# Mutations in an antibody Fv against a Porphyromonas gingivalis transposase family protein

The target was a transposase family protein from Porphyromonas gingivalis: MQLNSVYLYLISSDLTNTLAAIKLFMENIFQILSTVPDHRRGNHLIYPIDYLLLISFSGIMSVFTTWSDFELYAQLHEEDLKMLYKRLAKRELMNYTPSHDTFSYCFRGLDPKAFQEVFKSWLLTV

The starting Fv, numbered sequentially along each chain, was: VH: QITLKESGPTLVKPTQTLTLTCTFSGFSLSTAFVDVSWIRQPPGKALEWLASIFFNDRKAYNPSLKSRLTVTKDTSKNQVVLTMTNMDPVDTATYYCARLFYGLLTYWGQGTLVTVSS VL: DIQMTQSPSSLSTSVGDRVTITCRASQDIEDLVAWYQQKPGKAPKLLIYDADSLYSGVASRFSGSGSGTDFTFTISSLQPEDVATYFCQQVVTLPLTFGQGTKLEIK

All structures and binding outcomes here were computed predictions, and none was measured experimentally.

## Heavy-chain Y107L with light-chain L32N and V92I

Predicted binding was reduced relative to the starting design, which remained the reference. Light-chain Asn32 gained a hydrogen bond to target Lys23, and Ile92 a backbone hydrogen bond to target Ala20. On the heavy chain, however, Phe54 lost target Thr18 and Ile22, Tyr102 lost its backbone hydrogen bond to target Arg87, and position 107 lost its faint contact with target Glu79. These losses apparently outweighed the gains.

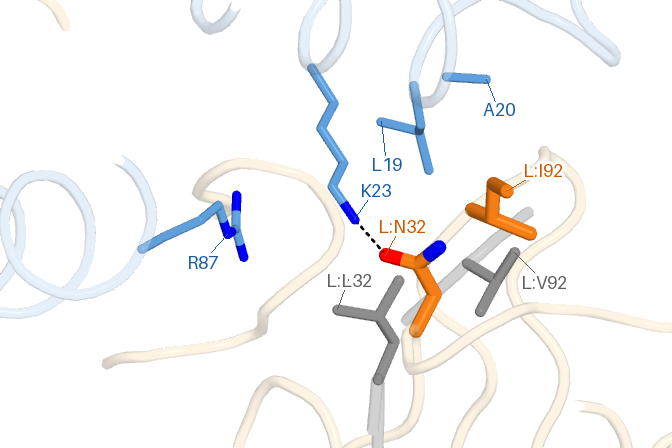
Light-chain V92I and L32N, with old side chains in gray, new ones in orange, and target Leu19, Ala20, Lys23 and Arg87 in blue. The close-ups each come from a single predicted structure, whose polar contacts are dashed; a bond that most other predictions lack is treated as absent in the text.

## Light-chain L94I

The predicted effect of L94I was negative. Light-chain Leu94 had rested against target Leu15 and Leu19, and the mutant could not be placed reliably on the target. Branching nearer the backbone may have fitted this spot less well.

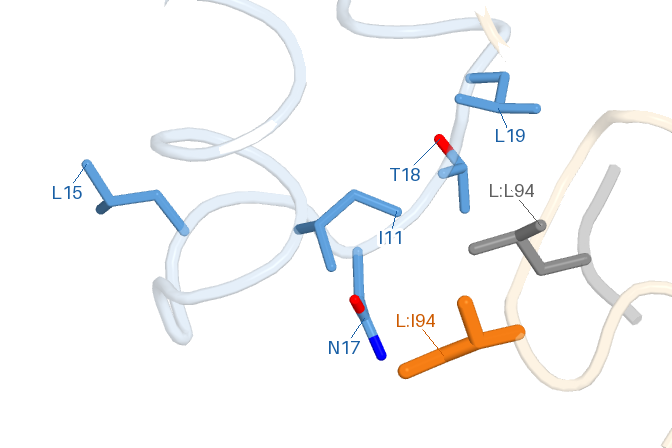
Light-chain L94I beside target Ile11, Leu15, Asn17, Thr18 and Leu19.

## Heavy-chain F54M with light-chain Y49D

This pair greatly reduced predicted binding. In the reference, heavy-chain Phe54 covered target Thr18 and Ile22, and light-chain Tyr49, in the framework, lay against target Met83. The mutant gave no dependable binding geometry. Removing two rings from largely nonpolar contacts was a plausible cause, though neither mutation was tested alone.

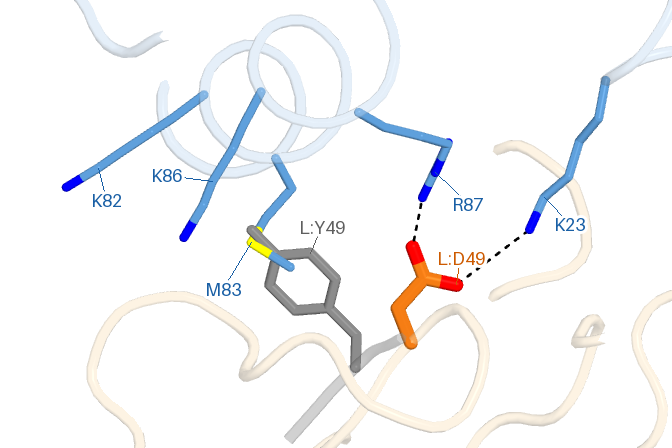
Light-chain Y49D with target Lys23, Lys82, Met83, Lys86 and Arg87.

## Heavy-chain F101L

On its own, F101L had a strongly negative predicted effect. Phe101, in CDR-H3, had contacted target Asp80, Met83 and Leu84, whereas the mutant's placement was uncertain. Since leucine is also hydrophobic, the ring's size or flat shape probably mattered.

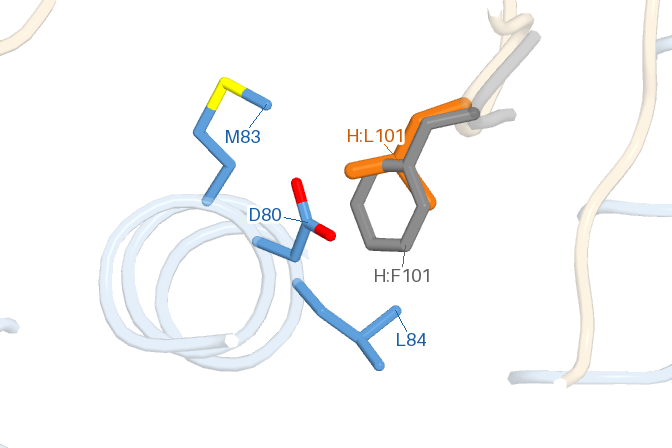
Heavy-chain F101L near target Asp80, Met83 and Leu84.

## Heavy-chain F33L and A60I with light-chain T93E

Predicted binding was essentially unchanged, and the mutations were not kept. Heavy-chain Leu33 met target Met61 and Ser62 as phenylalanine had, and light-chain Glu93, like threonine, only grazed target Thr16 and Leu19. Closer contact between heavy-chain Ile60 and target Leu15 brought no evident net benefit.

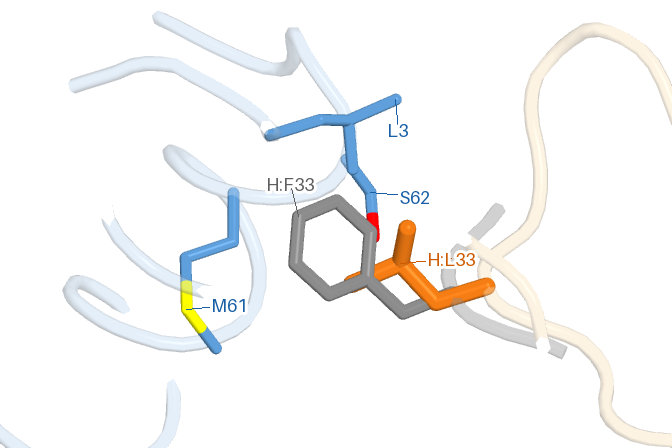
Heavy-chain F33L with target Leu3, Met61 and Ser62.

## Heavy-chain Y102F

Y102F greatly improved predicted binding, and this mutant became the reference. Phe102, in CDR-H3, retained the tyrosine's contacts with target Ile22, Met26 and Leu84 and its backbone hydrogen bond to Arg87, and added Lys23. The Fv also shifted: heavy-chain Phe33 reached target Ile22, while heavy-chain Ala32 met target Met61 and formed a backbone hydrogen bond to Ser62. A hydroxyl is costly to bury without a partner, so removing it may have let the ring settle into this hydrophobic patch.

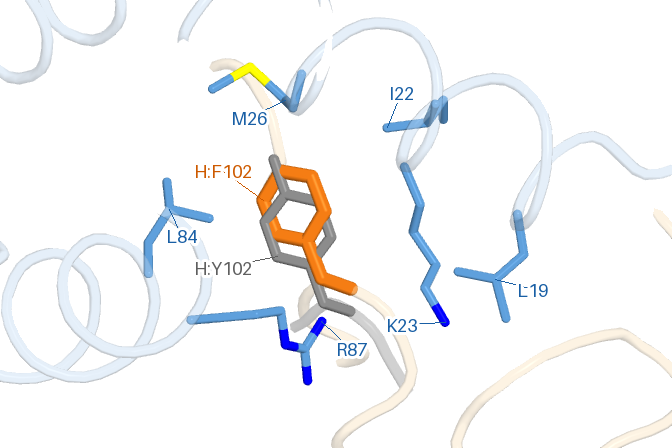
Heavy-chain Y102F among target Leu19, Ile22, Lys23, Met26, Leu84 and Arg87.

## Heavy-chain L104I with light-chain S53G and Y55H

The predicted effect was positive, and all three mutations were carried forward. Heavy-chain position 104 stayed at the fringe of target Met83 and Arg87. Light-chain Gly53 gave up the serine's hydrogen bond to target Lys86, and His55 had less contact with target Met83 than tyrosine had. These local changes did not explain the gain.

Elsewhere, light-chain Asp31 formed a salt bridge with target Lys90, and light-chain Tyr49 reached target Lys86. This perhaps compensated for heavy-chain Arg58 and Phe102 losing target Val126 and Lys23, respectively.

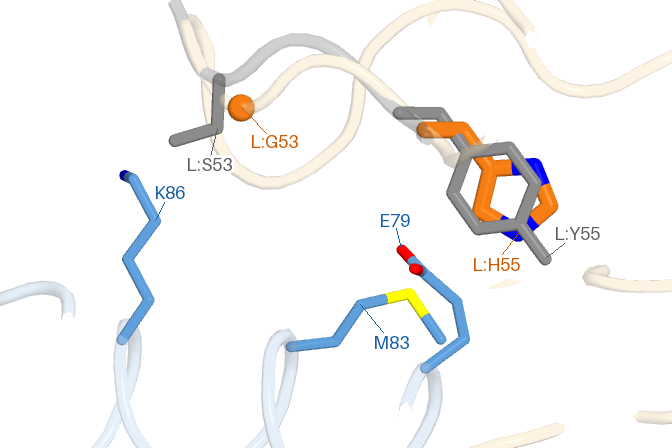
Light-chain Y55H and S53G with target Glu79, Met83 and Lys86.

## Heavy-chain F101L with light-chain H55F

This mutant showed reduced predicted binding. Light-chain Phe55 engaged target Glu79 and Met83 more fully than histidine had. Heavy-chain Leu101 kept target Asp80 and Met83 but lost Leu84, and heavy-chain Ala32 left target Met61 and Ser62. Given its earlier result alone, F101L was the likelier cause.

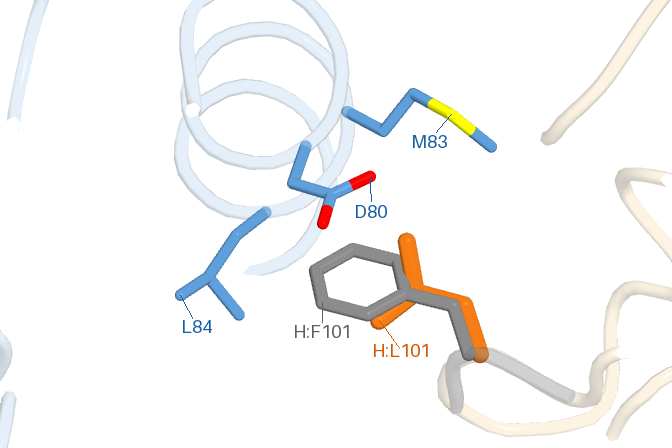
Heavy-chain F101L beside target Asp80, Met83 and Leu84.

## Heavy-chain F55W and A60G

Predicted binding improved, making this CDR-H2 double mutant the reference. Trp55 lay against target Ile22 as phenylalanine had, and position 60 made no lasting target contact before or after. A broader ring or a more flexible backbone might have helped, but the contacts left the reason open.

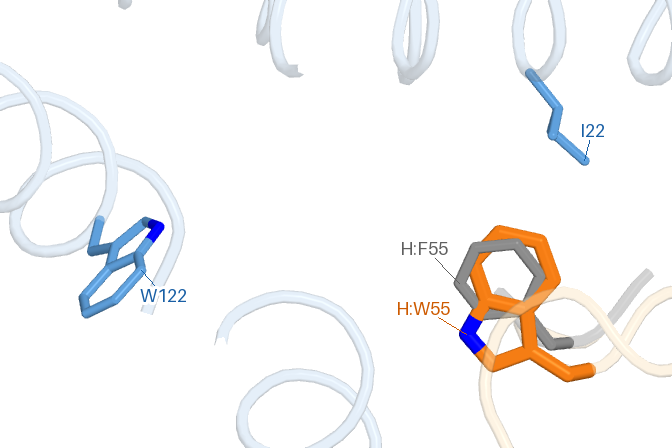
Heavy-chain F55W with target Ile22 and Trp122.

## Heavy-chain F54Y with light-chain V91I and L94E

The predicted effect was about neutral, so the reference stood. Heavy-chain Tyr54 preserved the ring's contacts with target Thr18, Leu19 and Ile22, and light-chain position 91 remained peripheral. Light-chain Glu94 kept the leucine's contacts with target Asn17 and Leu19 and added a hydrogen bond to the Thr18 backbone, possibly offset by the cost of partly burying a charge.

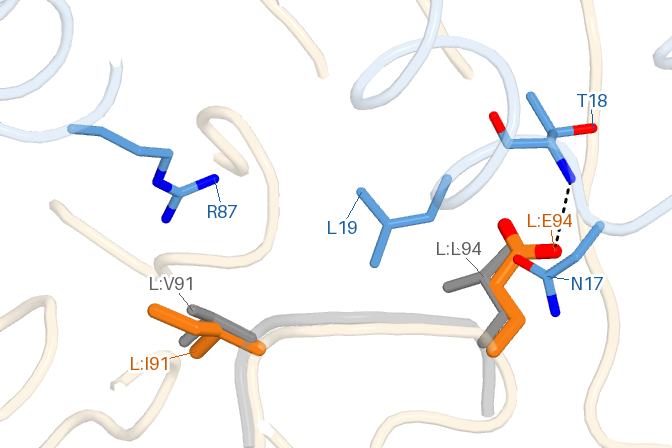
Light-chain L94E and V91I near target Asn17, Thr18, Leu19 and Arg87.

## Heavy-chain W55Y and R99N with light-chain D31K

Predicted binding was sharply reduced. Two salt bridges disappeared, from heavy-chain Arg99 to target Asp80 and from light-chain Asp31 to target Lys90. Short, neutral asparagine and positive lysine presumably could not serve those respective partners. Heavy-chain Tyr55 contacted target Tyr7 instead of Ile22, and heavy-chain Ala32 and Phe33 also lost contacts.

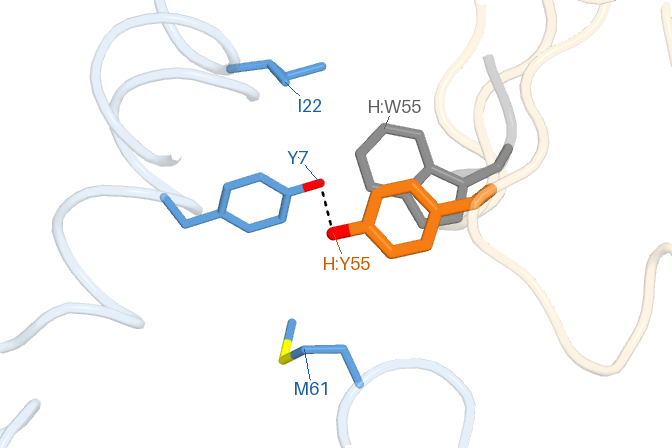
Heavy-chain W55Y with target Tyr7, Ile22 and Met61.

## Heavy-chain F33L, R58K and R99K

Together these had a negative predicted effect. Both lysines maintained what the arginines had done, Lys58 touching target Thr18 and Lys99 pairing with target Asp80. Leu33 held target Met26 and Met61 but lost Ile22 and Phe25. F33L had been tolerated in an earlier combination, when Phe33 reached neither residue, so the ring may have become more important as the interface changed.

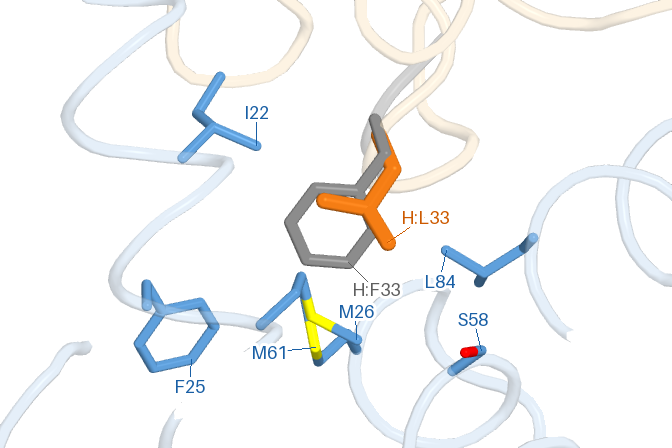
Heavy-chain F33L among target Ile22, Phe25, Met26, Ser58, Met61 and Leu84.

## Heavy-chain F33W and F101K with light-chain D31F

A large reduction in predicted binding followed. Heavy-chain Trp33 retained only target Met61, suggesting that the larger ring did not fit, and heavy-chain Lys101 stayed by target Asp80 but lost Leu84. Light-chain Phe31 lay against target Arg87 and Lys90 at the expense of the Lys90 salt bridge. Heavy-chain Ala32 and Phe102 lost contacts too, and light-chain Glu30 approached the like-charged target Glu27.

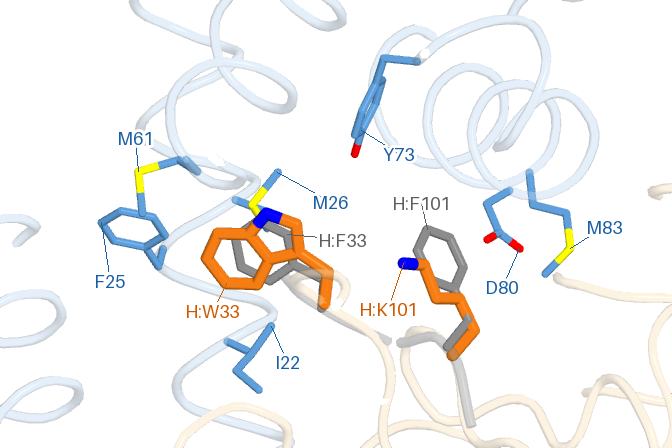
Heavy-chain F33W and F101K with target Ile22, Phe25, Met26, Met61, Tyr73, Asp80 and Met83.

## Heavy-chain F54V with light-chain D52S

The predicted effect was strongly negative. Heavy-chain Val54 touched target Leu15 in place of Thr18, Leu19 and Ile22, probably being too small to span that patch. Light-chain Ser52 lacked the aspartate's salt bridge to target Lys86. Hydrogen bonds from heavy-chain Tyr107 to target Glu79 and from light-chain Thr93 to target Asn17 were also lost.

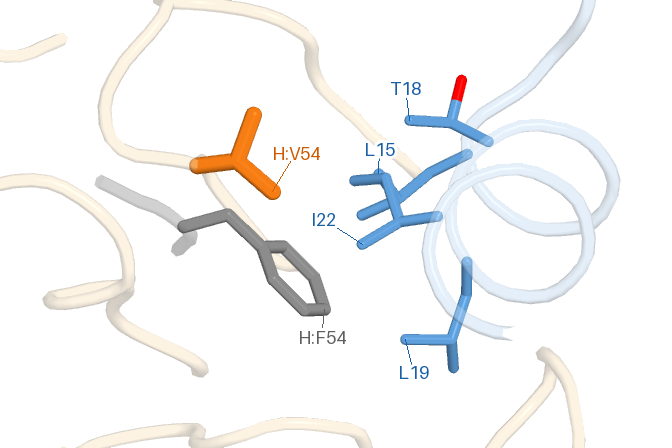
Heavy-chain F54V beside target Leu15, Thr18, Leu19 and Ile22.

## The resulting design

The best design carried heavy-chain F55W, A60G, Y102F and L104I with light-chain S53G and Y55H. Its interface was modelled with confidence, and its predicted binding was greatly improved over the start.

Its sequence was: VH: QITLKESGPTLVKPTQTLTLTCTFSGFSLSTAFVDVSWIRQPPGKALEWLASIFWNDRKGYNPSLKSRLTVTKDTSKNQVVLTMTNMDPVDTATYYCARLFFGILTYWGQGTLVTVSS VL: DIQMTQSPSSLSTSVGDRVTITCRASQDIEDLVAWYQQKPGKAPKLLIYDADGLHSGVASRFSGSGSGTDFTFTISSLQPEDVATYFCQQVVTLPLTFGQGTKLEIK

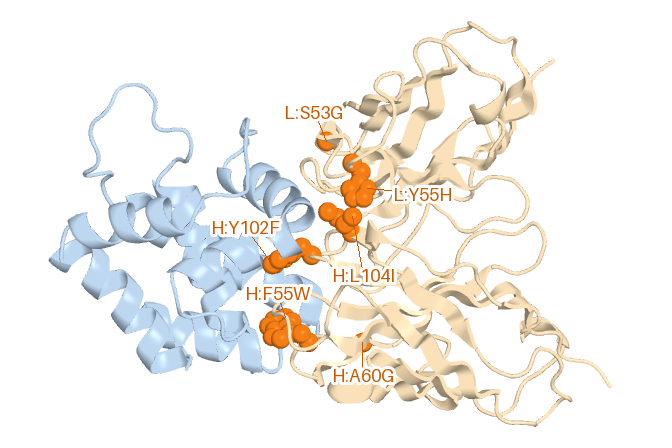
The whole final complex, with the target in pale blue, the binder in pale orange and side chains that differ from the start as orange spheres.

## What the predictions favored

The predictions favored heavy-chain aromatic rings over the target's hydrophobic surface of Leu19, Ile22, Phe25, Met26, Met61 and Leu84. Single mutations gave the clearest evidence: phenylalanine was preferred to tyrosine at 102 and to leucine at 101. Combined mutations pointed less firmly to phenylalanine at 33, phenylalanine or tyrosine at 54, and tryptophan at 55.

Around this core, the favored design matched the target's charges. Heavy-chain Arg99 paired with target Asp80, and light-chain Asp31, Asp50 and Asp52 with target Lys90, Arg87 and Lys86, respectively.

The predictions argued against shrinking the core rings, enlarging heavy-chain Phe33, putting a charge at heavy-chain position 101, and neutralizing or reversing the salt-bridge partners, though most such changes were tested only in combination. Isoleucine at light-chain position 94 was also disfavored, and added hydrogen bonds did not appear to make up for lost core contacts.